# Nanobody substitutions against a Pam3 gp18 domain protein

The target is the cyanophage baseplate Pam3 plug gp18 domain-containing protein from Acetobacteraceae.

Target sequence: MIYTVPLQPTAAQSMTCPIAGLQCHIWLRQLSTGLYMDLTVGTEALLRGVVCQNGTNIIRNPASLLPGRLYFTDTQGADDPTFSGLGSRFLLHYEDDTS

Starting nanobody, numbered sequentially: QVQLVESGGGLVQPGGSLRLSCVASGFSFSDDPNLSMGWFRQAPGKEREGLSRIMGLTLILTSYSDSVKGRFTISRDNAKNTVYLQMNSLKPEDTAVYYCARVVYDYRTREYYDYWGQGTQVTVSS

Predicted starting complex, target first:
């Protein structure tokens, strides 16, 4: 299954996201060089300052605590996500790794 | 003891709409920040098909299969301990028994279903 994470079109936001039965804290922020994500699972920082790219799994380490893939899509093309289009043009997806 | 009870099925013409309800007892949606519920269907002679998921308590994530995306909407009411499936633009191929299920995760974060409802029949026929 592919889940959509609801986002706001803002330059910075954070949320607690239920992924695979785990409470995950996501922090998104727009910088001049791109949109960046921090991800914490429980008390463990899994990602720090990872640039979000269209179609690229943000979880870079396949041995991570979080199964599946976390990635953006562009509903209007193939651009990397920027803050003003979050939640509409640019969608954040979690796709589990079950079949 | 967990129970899931579906209702709202029936006979409807093609292009019509139905709203299914799944009332849960034996646990509370508000007590689980990782709560996950799903809708499934099974037509005669076919395998059970996953249709939609709803996950979370504060931040709500949803998922839809390609066969129902854009036509069906999953929602829930935590105060009523109820999950809904709004089905629009119904087609004869949507004819099936519809089930809700509670989704749980094992220690490896793999998804499985520990409780199922008895089902409600939906028939789309001209």
């Amino acid at each position: 299954m592919i889940y959509t994470v609801p986002l706001q079109p803002t330059a910075a936001q954070s949320m607690t996201c239920p992924i695979a039965g785990l409470q995950c804290h996501i922090w998104l922020r727009q910088l001049s060089t791109g949109l960046y994500m921090d991800l914490t699972v429980g008390t463990e920082a899994l990602l720090r300052g990872v640039v979000c790219q269209n179609g690229t799994n943000i979880i870079r380490n396949p041995a991570s605590l979080l199964p599946g893939r976390l990635y953006f899509t562009d509903t209007q093309g193939a651009d990397d996500p920027t803050f003003s289009g979050l939640g509409s043009r640019f969608l954040l997806h979690y796709e589990d790794d079950t079949s | 003891q967990v129970q899931l009870v579906e209702s709202g099925g029936g006979l409807v013409q093609p292009g019509g709409s139905l709203r299914l309800s799944c009332v849960a007892s034996g646990f509370s949606f508000s007590d689980d920040p990782n709560l996950s519920m799903g809708w499934f269907r099974q037509a005669p002679g076919k395998e059970r098909e996953g249709l939609s998921r709803i996950m979370g308590l504060t931040l709500i994530l949803t998922s839809y299969s390609d066969s129902v995306k854009g036509r069906f909407t999953i929602s829930r009411d935590n105060a009523k301990n109820t999950v809904y499936l709004q089905m629009n633009s119904l087609k004869p191929e949507d004819t099936a028994v519809y089930y809700c299920a509670r989704v749980v995760y094992d220690y490896r974060t793999r998804e499985y279903y520990d409780y199922w409802g008895q089902g409600t029949q939906v028939t789309v026929s001209s």

All structures and binding outcomes here were computed, and none was measured.

## Trial 1: N34D, G56S, T62S, Y105D

This variant scored far below the starting design, and the model could not place it reliably. Binder N34 had hydrogen-bonded to target Q23 and the G21 backbone, while binder Y105 lay against target A20 and G21. Two acids may have suited this uncharged patch poorly, though no substitution was isolated. The start remained the running best.

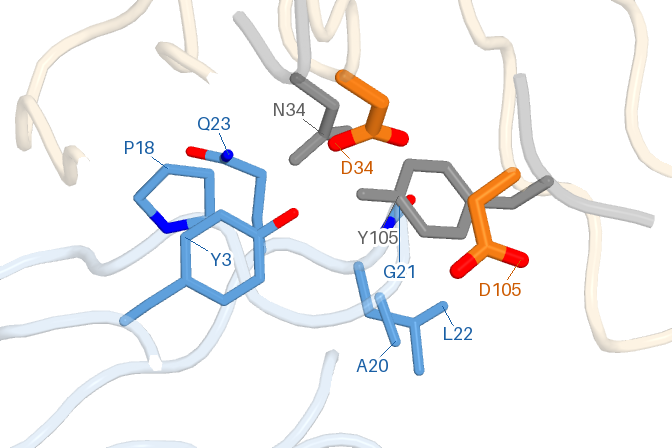
N34D and Y105D on the earlier pose, with old side chains gray, new ones orange, and target residues including A20, G21 and Q23 blue. Here and below, any dashes link polar atoms that lie close in one sampled model; the discussion ignores those that don't recur across predictions.

## Trial 2: P33K, L59D, I60D, T109L

Predicted binding was much weaker, with no dependable pose. Binder L59 had rested on target P6, M15 and C17, and binder I60 had grazed that proline. Aspartate is costly to strip of water, so it plausibly clashed with this nonpolar surface.

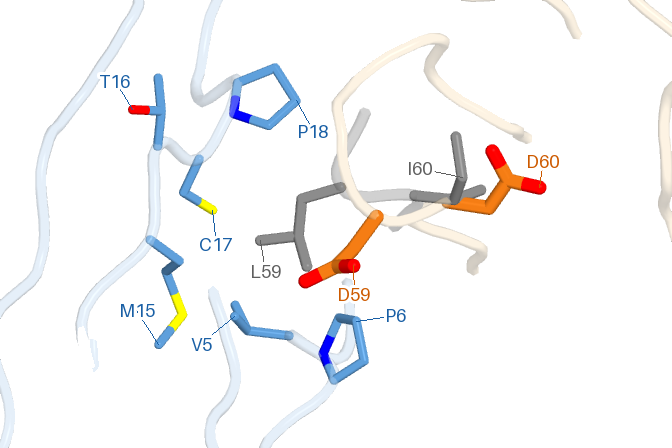
L59D and I60D on the earlier pose, with target P6, M15 and C17.

## Trial 3: P33Y, L61R, T109D, E111Q

These substitutions were predicted to impair binding severely, leaving the new contacts uncertain. Binder L61 had nestled among target Y3, V5, P6, C17 and P18, probably a poor home for a long, charged arginine. The other three changes may also have contributed.

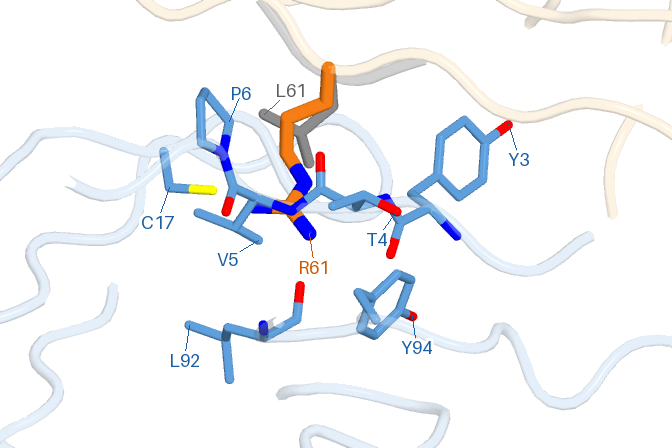
L61R on the earlier pose, with target Y3, V5, P6 and C17.

## Trial 4: L57G

L57G alone scored far below the running best and gave no reliable complex. Binder L57 had made no consistent target contact, so the contacts do not explain this. Glycine may have loosened CDR2, the binder loop carrying L59 and L61.

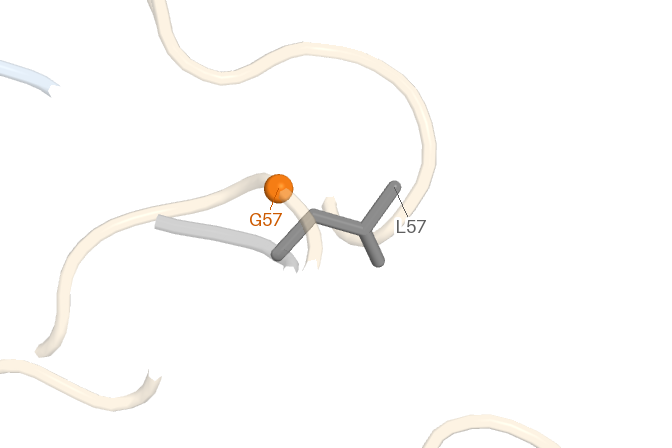
L57G on the earlier pose, with no target residue near enough to draw.

## Trial 5: N34T, L57G, L59I, I60V

By the model, this variant was far less likely to bind, and its placement was unresolved. It altered two well-connected binder residues, N34 and L59, but also included L57G. That substitution had been damaging alone, so little could be inferred about its companions.

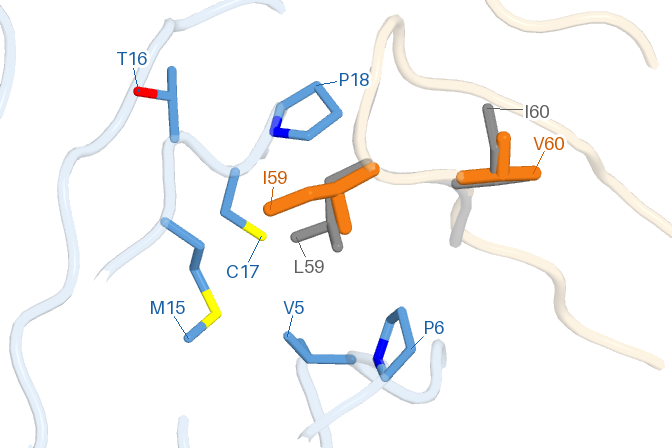
L59I and I60V on the earlier pose, with target P6, M15 and C17.

## Trial 6: N34T, L35P, L59I, I60V

Predicted binding weakened sharply, and no trustworthy pose emerged. Binder L35 had no lasting target contact, but a proline there could have distorted the backbone beside position 34, which touched the target's P18 and G21 to Q23. That idea was not tested separately.

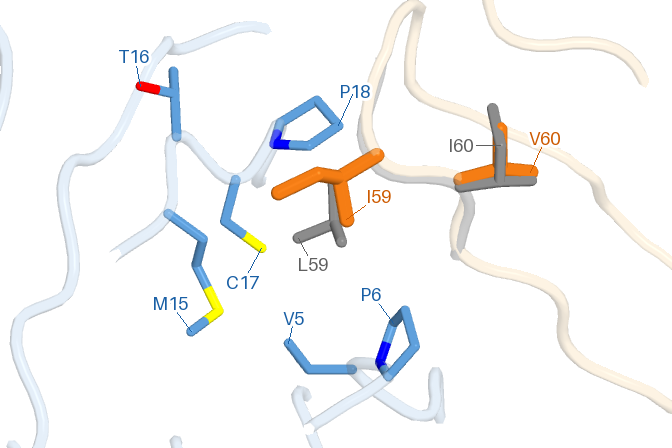
L59I and I60V overlaid on the earlier pose, near target P6, M15 and C17.

## Trial 7: G56L

G56L was predicted to weaken binding greatly, with no clear docking position. Binder G56 had only brushed target P18. Leucine may have lacked room there, or the loop may have needed backbone angles that glycine adopts most easily.

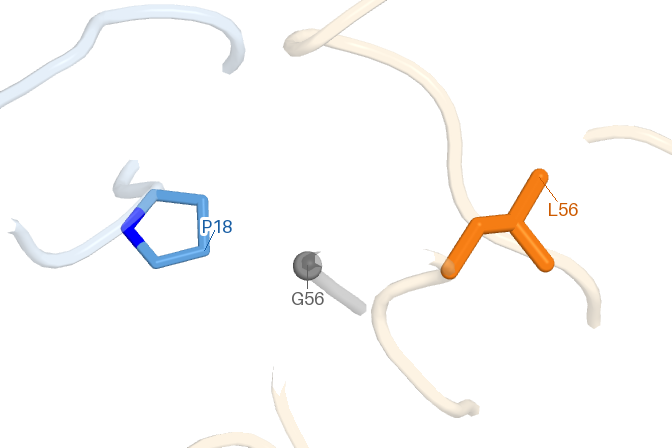
G56L on the earlier pose, with target P18.

## Trial 8: Y105V

The valine variant scored far below the running best and could not be positioned with confidence. Binder Y105, in CDR3, had reached target A20 and G21. A short, branched valine perhaps could not span that distance.

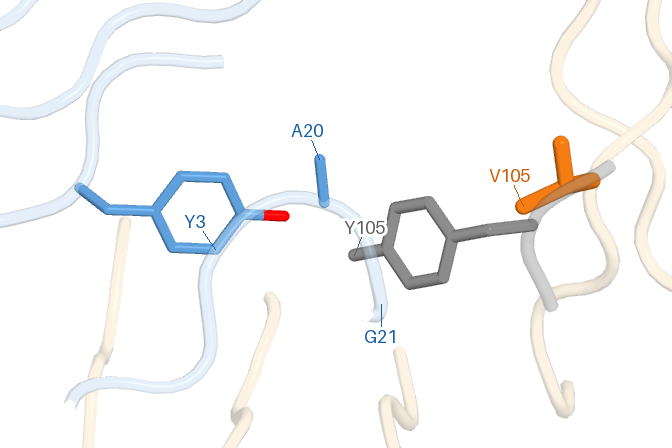
Y105V on the earlier pose, with target Y3, A20 and G21.

## Trial 9: N34D, R53N, T62P, E111I

This set made predicted binding far weaker and left the pose uncertain. Binder T62 had shared a backbone hydrogen bond with target T4, a pairing that proline, with its ring and missing amide hydrogen, could disrupt. Binder R53 and E111 had both contacted target Y3, so several losses may have added up.

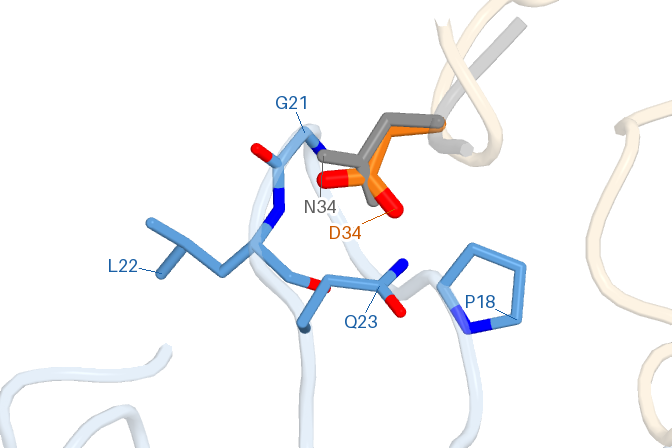
N34D on the earlier pose, with target P18, G21, L22 and Q23.

## Trial 10: Y105K

Y105K scored about level with the running best and was not carried forward. Binder position 105 exchanged its contacts with target A20 and G21 for a salt bridge to target D96, while binder L61 lost touch with target P6. The charge pairing, which valine could not offer, apparently offset the lost packing.

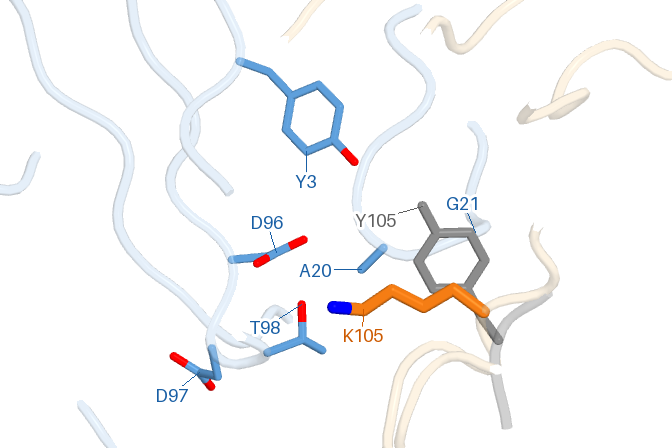
Y105K with target A20, G21 and D96.

## Trial 11: G56N, Y105K, T109V, E111G

The model judged this combination much less likely to bind and found no convincing arrangement. Since Y105K had been tolerated alone, suspicion fell on its partners. They replaced the binder's apparently sensitify G56, altered T109 against target A20 and L22, and removed the E111 side chain that had hydrogen-bonded to target Y3.

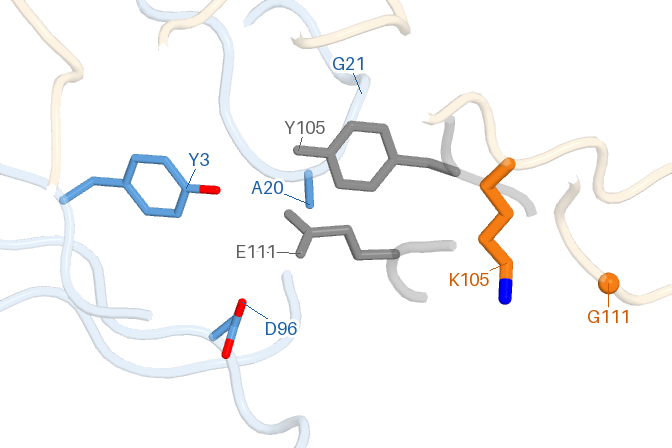
Y105K and E111G on the earlier pose, with target Y3, A20 and D96.

## Trial 12: T58N, L59D, I60D, E111Y

These changes were predicted to impair binding heavily, and their contacts could not be established. As in trial 2, two binder aspartates replaced hydrophobic residues by the target's P6, M15 and C17 patch. The repeat supported, without proving, a dislike of charge there.

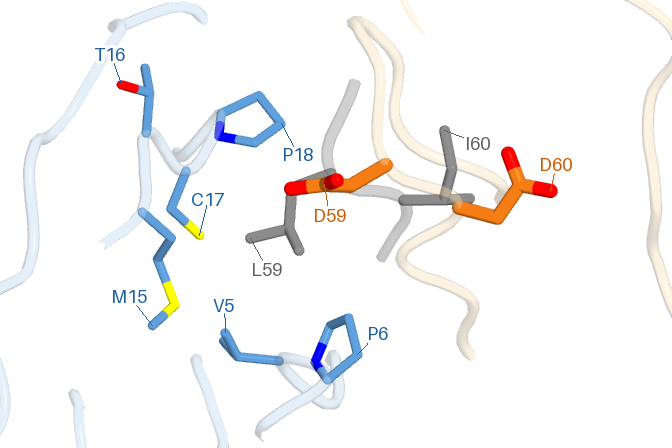
L59D and I60D overlaid on the earlier pose, near target P6, M15 and C17.

## Trial 13: P33L, R53Y, G56Y, E111P

The variant scored far below the running best, without a settled pose. Binder R53 had lain against target M1 and Y3, and proline could not reproduce binder E111's side-chain hydrogen bond. Given the G56L result, the bulky tyrosine at binder position 56 was another likely culprit.

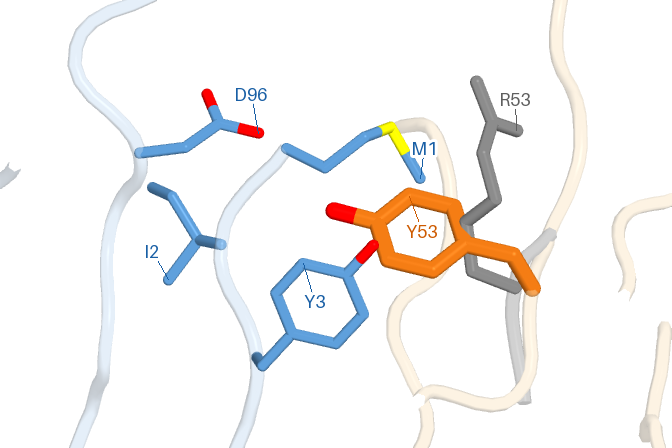
R53Y on the earlier pose, with target M1, Y3 and D96.

## Trial 14: N34P

Predicted binding was far weaker with N34P, and the modelled complex was unreliable. Binder N34 had fitted against target P18, G21, L22 and Q23. Proline's constrained backbone may have bent CDR1 away from that surface.

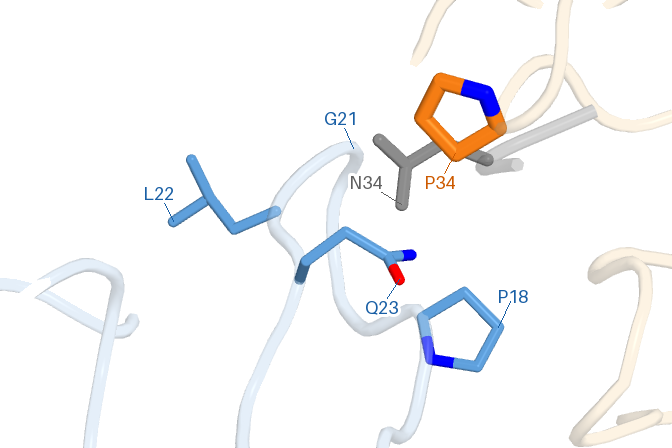
N34P on the earlier pose, with target P18, G21, L22 and Q23.

## Trial 15: N34L

N34L was predicted to strengthen binding and became the running best. Leucine kept the contacts with target P18, G21, L22 and Q23 but gave up the hydrogen bonds to G21 and Q23. Binder P33 also lost contact with target Q23. Those hydrogen bonds thus seemed dispensable, perhaps because leucine's nonpolar surface suited the target's proline and leucine.

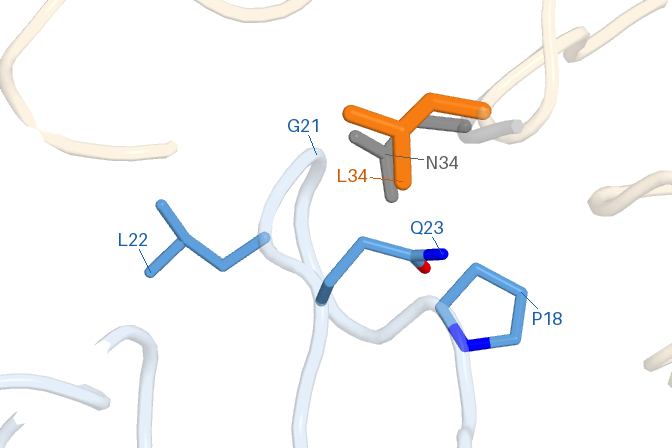
N34L with target P18, G21, L22 and Q23.

## Trial 16: L34T, T58V, L59I, D114Y

Built on the N34L design, this variant scored far above it and became the running best. Binder T34 kept leucine's target neighbours and restored a hydrogen bond to the target's G21 backbone, consistent with threonine offering both a methyl and a hydroxyl. Binder I59 preserved the hydrophobic contact with target P6, M15 and C17. Binder position 58 still made no steady contact, while Y114 grazed target T98, where D114 had had no stable partner.

Elsewhere, binder R53 gained a salt bridge to target D96 and a hydrogen bond to target T98, and binder P33 again met target Q23. Binder L61 lost its contacts with target V5, P6 and C17. Because the four substitutions arrived together, none could be credited alone.

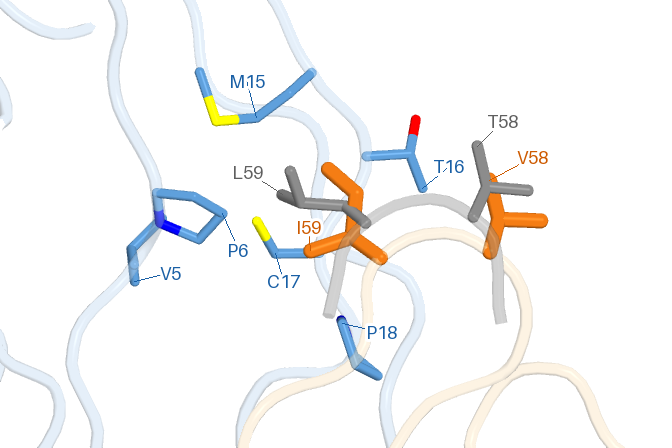
L59I and T58V with target P6, M15 and C17.

## The resulting design: N34T, T58V, L59I, D114Y

The overall best came from trial 16, with a confidently modelled interface and far stronger predicted binding than the start.

Final sequence: QVQLVESGGGLVQPGGSLRLSCVASGFSFSDDPTLSMGWFRQAPGKEREGLSRIMGLVIILTSYSDSVKGRFTISRDNAKNTVYLQMNSLKPEDTAVYYCARVVYDYRTREYYYYWGQGTQVTVSS

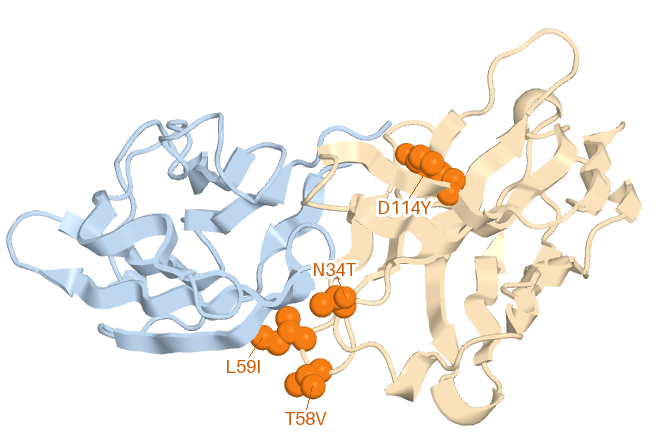
The whole final complex, with the target pale blue, the binder pale orange and side chains that differ from the start as orange spheres.

## What this target wants from a binder

The predictions favor an uncharged side chain at binder position 34 that fits against target P18, G21, L22 and Q23. Leucine helped alone, and threonine featured in the best combination. In CDR2, they favor hydrophobic residues: leucine or isoleucine at 59 against target P6, M15 and C17, with binder M55 and L61 over target Y3 and P18. Context mattered, since binder T34 and I59 also appeared together in two low-scoring variants.

Around this core, the best model paired binder R53 with target D96 and T98, and hydrogen-bonded binder S63 and R110 to the target backbone at I2 and A63, respectively. The binder's CDR3 tyrosines added packing: Y105 against target A20 and P67, Y107 against target L22 and L65, and Y112 against target T98. Position 105 seemed to need reach, tolerating lysine but not valine.

The clearest things to avoid in the binder, by these predictions, are proline at 34, leucine in place of G56, glycine at 57 and valine at 105. Charges at 59 to 61, aspartate at 34 and prolines at 35, 62 or 111 also look unfavorable, though they were only tried alongside other substitutions.